# Tuning a nanobody against a DUF3617 protein

The target is a DUF3617 domain-containing protein from the bacterial family Hyphomonadaceae, and the sequence used here may be just one domain of it.

Target sequence: MKFLIAGTTAALFLAGTAYGESLEINPGEWTYTTSGTMEMMGMNMPVPEESETECVTEEDAVFDSDDIADENCELSLTDSTSTSQTYSMMCDAEGTTMTGEVFISVEDGGNSVALTTSMQGETEMGAMQINVNVAGERIGQCQ

The binding site combines strands rich in methionine, whose flexible side chains make an oily surface, with loops that carry several acidic residues. The binder is a 113-residue nanobody with three binding loops, CDR1 to CDR3.

Starting nanobody: QVQLQESGGGLVQPGGSLRLSCAASGTTSPVTIYGWYRQAPGKERELVASIFFNGTTKYAESVEGRFTISRDNVKNTLYLQMNSLKPEDTAMYYCRDILLGSWGQGTQVTVSS

The predicted pose of the binder on its target:
Amino acid sequence: MKFLIAGTTAALFLAGTAYGESLEINPGEWTYTTSGTMEMMGMNMPVPEESETECVTEEDAVFDSDDIADENCELSLTDSTSTSQTYSMMCDAEGTTMTGEVFISVEDGGNSVALTTSMQGETEMGAMQINVNVAGERIGQCQ
Amino acid sequence: QVQLQESGGGLVQPGGSLRLSCAASGTTSPVTIYGWYRQAPGKERELVASIFFNGTTKYAESVEGRFTISRDNVKNTLYLQMNSLKPEDTAMYYCRDILLGSWGQGTQVTVSS
């Protein structure tokens, strides 16, 4: 799943043990709900809540950190348990520098996922703080 | 990775109007700021209009009242309506996803009698 990328929530690839504990989710049809806030220029702007449904295949059920962030961003695993991972994230695009933290947890035996991103940084329009939450739930088999 | 493609530029007389479009494709973000920038020959790029995901708009003083930025979330397309065009509006116009840093290729606007 790529947080700064709208439209389609890619299946959360739960990476293998190359960097530590793996996070696995069950293949199937998933519903993801995105919410959050952006604070910038003295405005506190709630993110409109959006929901999307996606088929997660067995191939897609393997987490890859590239699915969390754009190629302008680097993720570093900072903590891992059997059900959670924490990453530090640094994004640097012309005129925009962002740093933050991504927390991912899997619950309900792989049928529920929560993802929380907190980012802050500087843009050419001033300082910014973003908090985004994604809640995912498996609702059945893919059609 | 978001891809941005501008269109709608062209040659227009002073006082005329143009509407620029920017189609966004690939992976996009619901929490972002889109902007229109312009770069005239020999000058630095400048932000002329921006739109936040909540619909709030901001404009450079030089275009306020003449330009209108808008977004169609269904078509995933950003627009810049440019009215009362002046020769000093002549530039290459670029759209940008400001938070991801992505740029389009640009579309030329030329205002000339």
């Amino acid at each position: 799943m790529k947080f700064l990328i709208a439209g389609t929530t890619a299946a959360l690839f739960l990476a293998g043990t190359a960097y530590g504990e793996s996070l696995e989710i069950n293949p199937g049809e998933w519903t993801y709900t995105t919410s959050g806030t952006m604070e910038m220029m003295g405005m506190n702007m709630p993110v409109p809540e959006e929901s999307e449904t996606e088929c997660v295949t067995e191939e897609d059920a393997v987490f890859d950190s590239d699915d969390i962030a754009d190629e302008n961003c680097e993720l570093s695993l900072t903590d891992s348990t059997s059900t959670s991972q924490t990453y530090s994230m640094m994004c640097d695009a012309e005129g925009t520098t962002m740093t933050g933290e991504v927390f991912i947890s899997v619950e309900d035996g792989g049928n529920s996922v929560a993802l929380t991103t907190s980012m802050q940084g500087e843009t050419e329009m001033g300082a910014m703080q973003i908090n985004v939450n994604v809640a995912g739930e498996r609702i059945g088999q893919c059609q | 990775q978001v891809q941005l493609q501008e269109s709608g530029g062209g040659l227009v007389q002073p006082g005329g109007s143009l509407r620029l479009s920017c189609a966004a494709s690939g992976t996009t973000s619901p929490v972002t700021i889109y902007g229109w920038y312009r770069q005239a020959p020999g000058k630095e790029r400048e932000l002329v209009a921006s739109i936040f995901f909540n619909g709030t708009t901001k404009y450079a003083e030089s275009v306020e009242g003449r330009f209108t930025i808008s977004r169609d979330n269904v078509k995933n397309t950003l627009y810049l309506q440019m009215n009362s065009l002046k020769p000093e509006d002549t530039a290459m116009y670029y759209c940008r996803d400001i938070l991801l840093g992505s740029w389009g290729q640009g579309t030329q606007v030329t205002v000339s009698s």

Residues are numbered sequentially along each chain, not by an antibody scheme. All structures and binding outcomes here are computed predictions, with none measured in an assay. Each variant is compared with the parent sequence, meaning the best design up to that point.

## 1. Ile33Phe

Ile33Phe, in CDR1, is predicted to destabilize the complex severely. The parent's isoleucine rests against target Met40 and Met125, while the variant cannot be placed on the target with confidence. Phenylalanine is also hydrophobic, so the likely trouble is the size or shape of its ring.

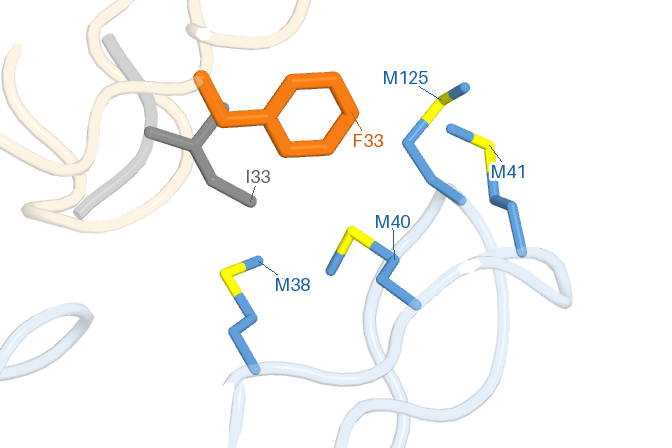
Ile33Phe near target Met38, Met40, Met41 and Met125, with the old side chain gray, the new one orange and the target's residues blue. Dashes in these pictures mark polar contacts in a single prediction; the text follows the consensus of the predictions, so the two can differ.

## 2. Phe52Val

With Phe52Val in CDR2, predicted affinity falls sharply. The original ring lies among target Met40, Met41, Met43, Met45 and Met125, and no reliable binding mode emerges without it. Methionine sulfur packs well against aromatic rings, and valine is probably too short to span this cluster.

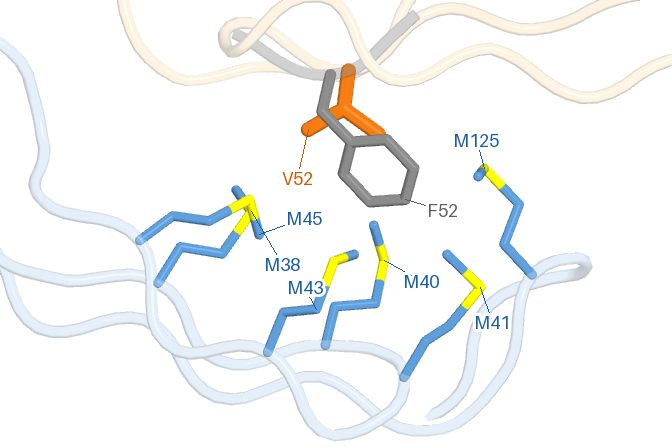
Phe52Val with target Met38, Met40, Met41, Met43, Met45 and Met125.

## 3. Ser50Lys and Leu100Phe

Pairing Ser50Lys in CDR2 with Leu100Phe in CDR3 brings a large drop in predicted affinity. In the parent, Ser50 only grazes target Met125, and Leu100 brushes target Asn72 and Ala93. The variant's placement is uncertain. A long, charged lysine may fit poorly beside methionine, but either substitution could be responsible.

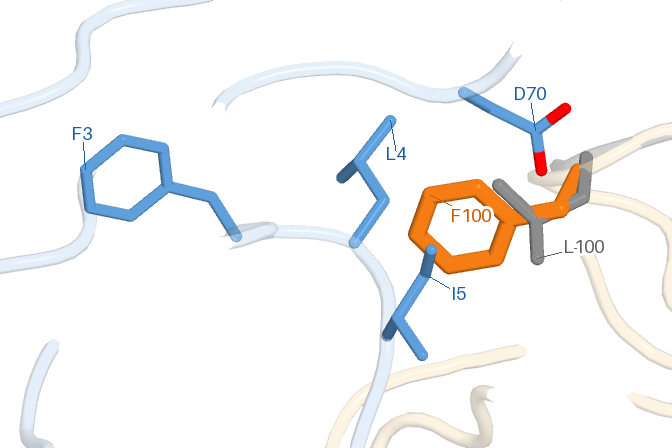
Leu100Phe, laid onto the parent's pose, with target Phe3, Leu4, Ile5 and Asp70.

## 4. Pro30Gly and Phe53Trp

The complex is predicted to be far less stable with Pro30Gly and Phe53Trp. Pro30, in CDR1, sits against target Ala6, while Phe53, in CDR2, covers target Met38 and the stretch from Met45 to Pro48. The variant has no dependable docked structure. Glycine might loosen its loop, or tryptophan might crowd the patch.

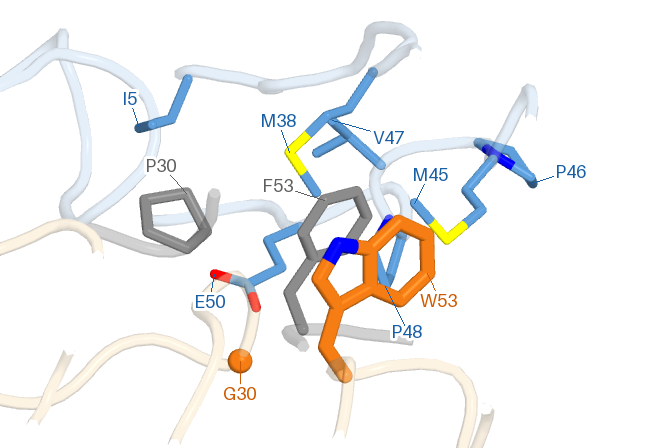
Phe53Trp and Pro30Gly with target Ile5, Met38, Met45, Pro46, Val47 and Pro48.

## 5. Phe53Ile and Asn54Gly

Predicted affinity falls steeply when Phe53Ile and Asn54Gly are combined. These CDR2 neighbors both lean on target Met45 in the parent, and the variant finds no convincing fit. Trading a flat ring for a branched chain while removing the next side chain could undermine that shared contact, though their effects cannot be separated.

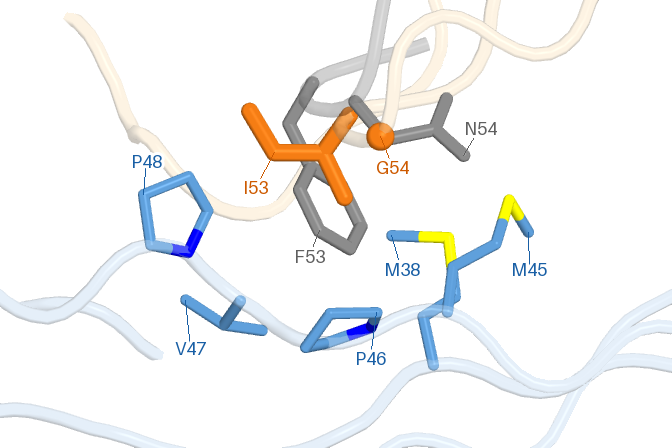
Phe53Ile and Asn54Gly with target Met38, Met45, Pro46, Val47 and Pro48.

## 6. Ile33Ala and Thr56Ala

Together, Ile33Ala and Thr56Ala are predicted to destabilize the complex greatly. Alanine shortens both the isoleucine that meets target Met40 and Met125 and the CDR2 threonine that meets target Met43, and the resulting arrangement is unresolved. Alongside variant 1, this suggests that position 33 needs a close size match, although Thr56Ala may contribute here.

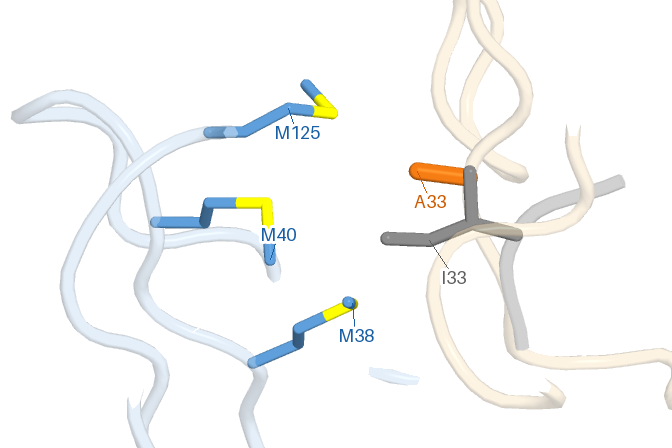
Ile33Ala with target Met38, Met40 and Met125.

## 7. Leu99Ile and Leu100Asp

Leu99Ile and Leu100Asp, both in CDR3, leave predicted affinity about unchanged. Ile99 keeps leucine's contact with target Met128 and also reaches target Met38, while Asp100 merely skims target Ala93. Elsewhere, binder Pro30 leaves target Ala6, and binder Trp103 loses its hydrogen bond to target Glu94. Gains and losses may cancel, and the parent sequence stays.

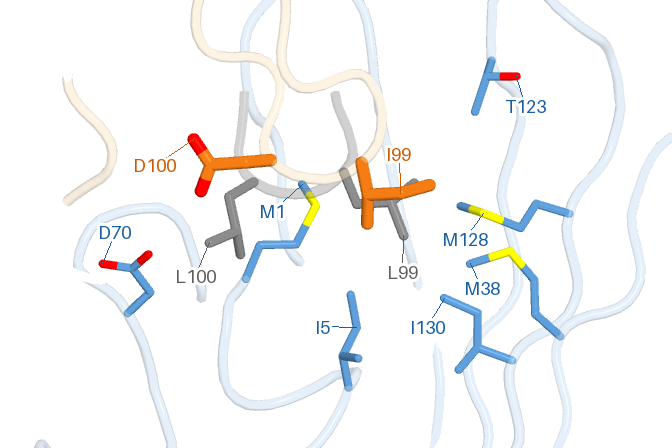
Leu99Ile and Leu100Asp with target Ile5, Met38, Asp70, Thr123, Met128 and Ile130.

## 8. Arg96Thr and Leu99Tyr

A major loss of predicted stability follows Arg96Thr and Leu99Tyr in CDR3. The parent's Arg96 forms a salt bridge with target Glu124 and a hydrogen bond to the backbone of target Glu94, and Leu99 touches target Met128. The variant cannot be docked reliably. Threonine lacks arginine's charge and reach, and tyrosine may be too bulky, so both are plausible causes.

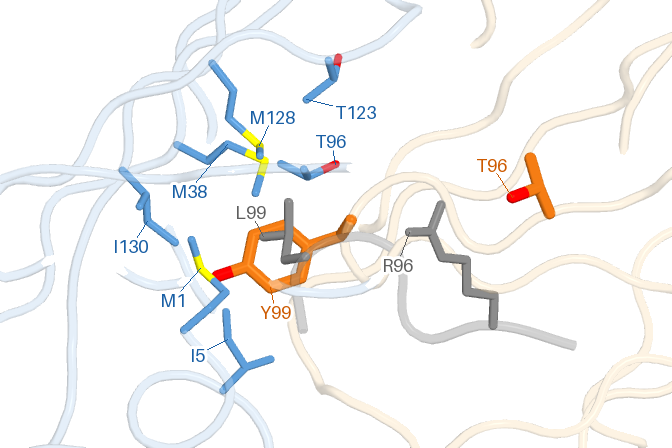
Leu99Tyr and Arg96Thr with target Met38, Thr96, Thr123, Met128 and Ile130.

## 9. Thr32Ser and Leu100Arg

Thr32Ser in CDR1 and Leu100Arg in CDR3 are together predicted to stabilize the complex. Thr32 has only a glancing contact with target Met38, and serine makes no steady contact. Arg100 replaces leucine's faint contacts with a salt bridge to target Asp70. Binder Leu99 also gains target Met38, while binder Pro30 loses target Ala6.

The new charge pair is an appealing explanation, but this variant does not isolate it. Both substitutions enter the parent sequence.

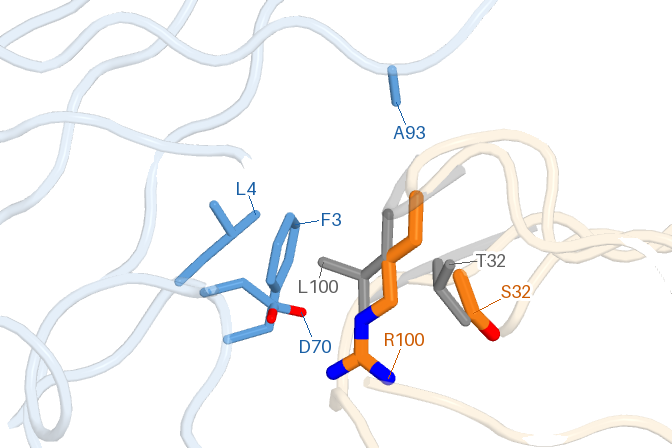
Leu100Arg and Thr32Ser with target Phe3, Leu4, Asp70 and Ala93.

## 10. Asn54Tyr and Arg100Val

With Asn54Tyr and Arg100Val, predicted affinity falls a long way. Valine cannot keep the salt bridge to target Asp70, and tyrosine puts a large ring where asparagine rests on target Met45. No trustworthy pose shows which matters more. Earlier designs dock with leucine at position 100, so the lost charge may not be the whole story.

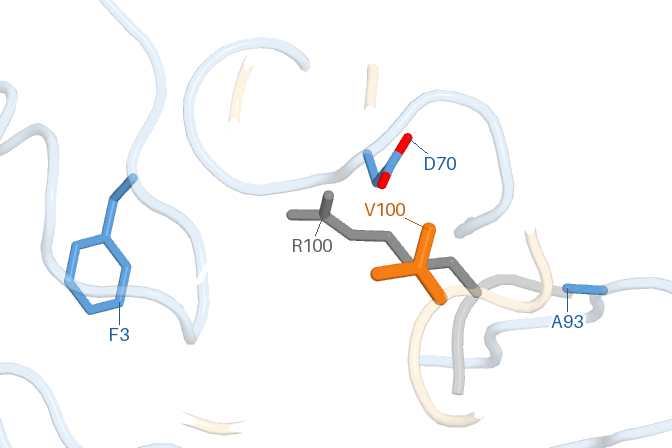
Arg100Val with target Phe3, Asp70 and Ala93.

## 11. Phe53His

Predicted affinity rises with Phe53His. Histidine keeps the packing against target Met38, Met45 and Val47, gives up Pro46 and Pro48, and adds a hydrogen bond to the backbone of target Met45. Binder Phe52 exchanges target Met43 for Met38, and binder Pro30 picks up target Thr34.

A compact ring with polar nitrogens seems to suit this spot because it can both pack and bond to the backbone. The tryptophan and isoleucine tried earlier are larger and ringless, respectively, though each came with another substitution. His53 is carried forward.

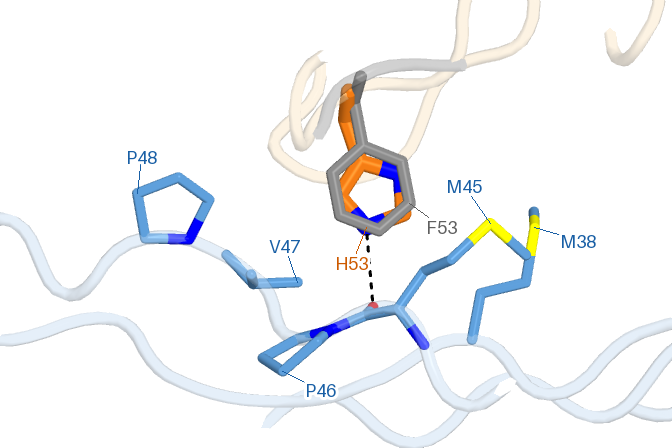
Phe53His with target Met38, Met45, Pro46, Val47 and Pro48.

## 12. Ser50Thr

Ser50Thr makes no appreciable difference to predicted stability. The extra methyl group turns a marginal touch on target Met125 into real packing, and binder Ser29 gains target Ile5. The contacts do not explain why this brings no benefit. The parent sequence keeps its serine.

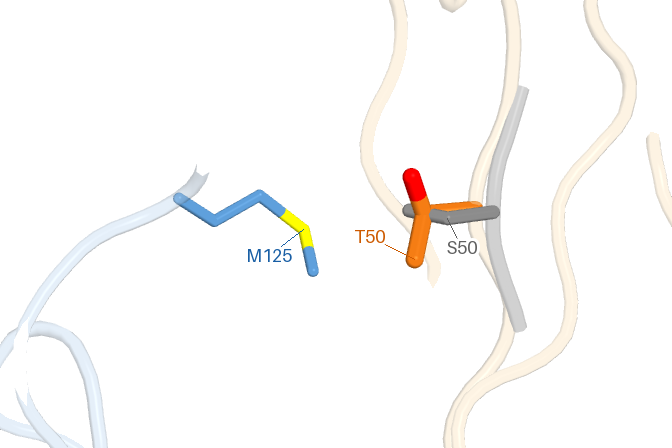
Ser50Thr beside target Met125.

## 13. Val31Thr and Ile98Leu

Val31Thr in CDR1 and Ile98Leu in CDR3 are predicted to destabilize the complex strongly. In the parent, Val31 nestles against target Met38 and Ile130, and the backbone of Ile98 hydrogen-bonds to target Thr96. The variant's position is poorly defined. Threonine may bring an unwelcome hydroxyl to an oily patch, or leucine's different branching may shift the loop.

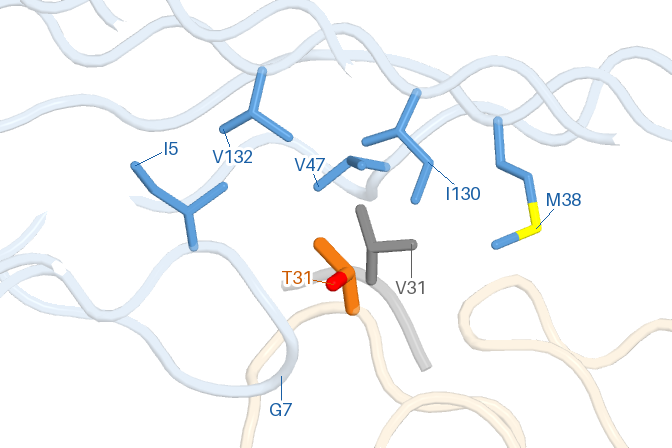
Val31Thr, laid onto the parent's pose, with target Met38, Val47, Ile130 and Val132.

## 14. Arg96Lys and Arg100Tyr

Predicted affinity falls with Arg96Lys and Arg100Tyr. Lys96 preserves both the salt bridge to target Glu124 and the hydrogen bond to the backbone of target Glu94. Tyr100 loses arginine's salt bridge to target Asp70. It instead packs against target Ala6 and Gly7 and hydrogen-bonds to their backbone, while its own backbone bonds to target Asn72. These changes point toward position 100, but a cost from lysine cannot be excluded.

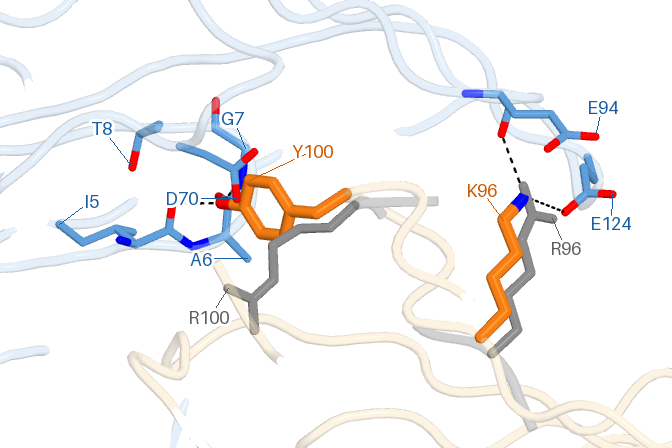
Arg100Tyr and Arg96Lys with target Ala6, Gly7, Asp70, Glu94 and Glu124.

## 15. Leu99Gln

On its own, Leu99Gln is predicted to destabilize the complex drastically. Leucine lies against target Met38 and Met128, and with glutamine no credible binding mode remains. The two are similar in size, so the polar amide is the likely problem. That fits the tolerance of isoleucine in variant 7 and the poor showing of the tyrosine-containing variant 8.

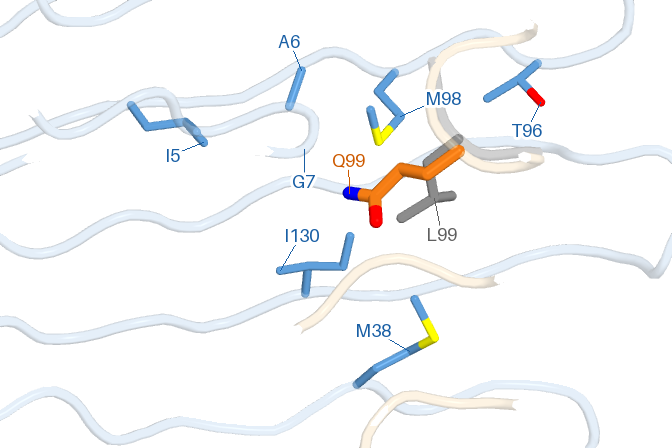
Leu99Gln, laid onto the parent's pose, with target Met38, Thr96, Met98 and Ile130.

## 16. Arg100Phe

The single substitution Arg100Phe lowers predicted affinity. Arginine touches target Gly7 and pairs with target Asp70, whereas phenylalanine packs against target Ala6, Gly7 and Met98 and makes a backbone hydrogen bond to target Asn72. Binder Leu99 also loses target Met128. As with tyrosine, the new contacts apparently do not make up for the salt bridge, and Arg100 stays.

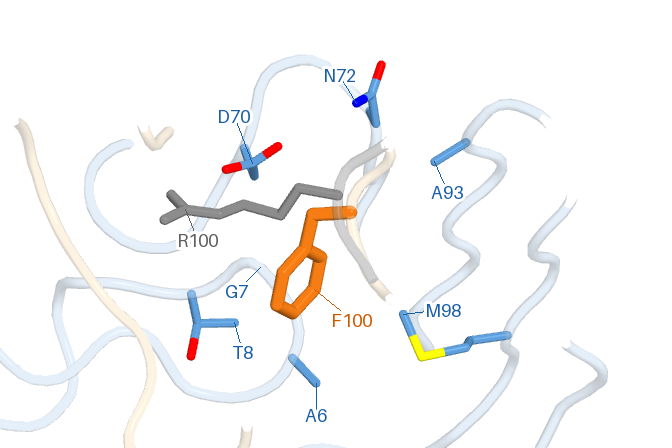
Arg100Phe with target Ala6, Gly7, Asp70, Asn72 and Met98.

## The resulting design

The best design is variant 11, which carries Thr32Ser, Phe53His and Leu100Arg. Its predicted binding is far better than the starting nanobody's, although the modelled interface is only moderately confident.

Final nanobody: QVQLQESGGGLVQPGGSLRLSCAASGTTSPVSIYGWYRQAPGKERELVASIFHNGTTKYAESVEGRFTISRDNVKNTLYLQMNSLKPEDTAMYYCRDILRGSWGQGTQVTVSS

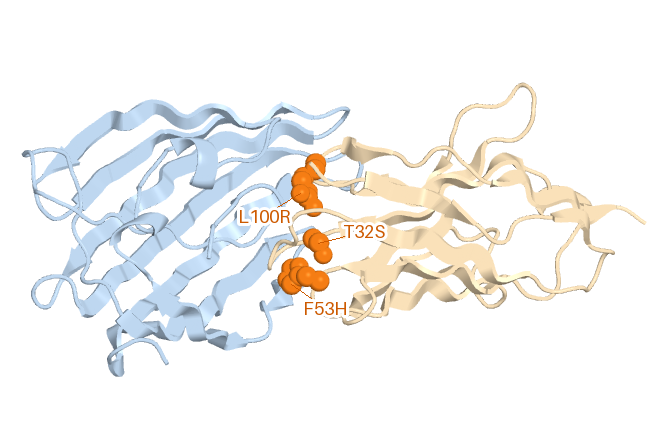
The whole final complex, with the target pale blue, the binder pale orange and the side chains that differ from the start as orange spheres.

## What this target wants from a binder

The predictions favor a closely fitted hydrophobic core against the target's methionines. On the binder, that means an aromatic ring at position 52, a medium-sized isoleucine at 33, and leucine or possibly isoleucine at 99. At position 53, they prefer histidine, which packs while bonding to the backbone of target Met45. Binder Val31, Asn54 and Ile98 also look worth keeping, though they were changed only in pairs.

Around this core, the predictions favor positive charges facing acidic loops: binder Arg96 toward target Glu124, and binder Arg100 toward target Asp70. The nanobody's framework adds untested hydrogen bonds, from Tyr37 to target Glu124 and from Trp103 to target Glu94.

The clearest changes to avoid, according to the predictions, are a bulky ring at binder position 33, a small side chain at 52, a polar one at 99, and an aromatic replacement for Arg100.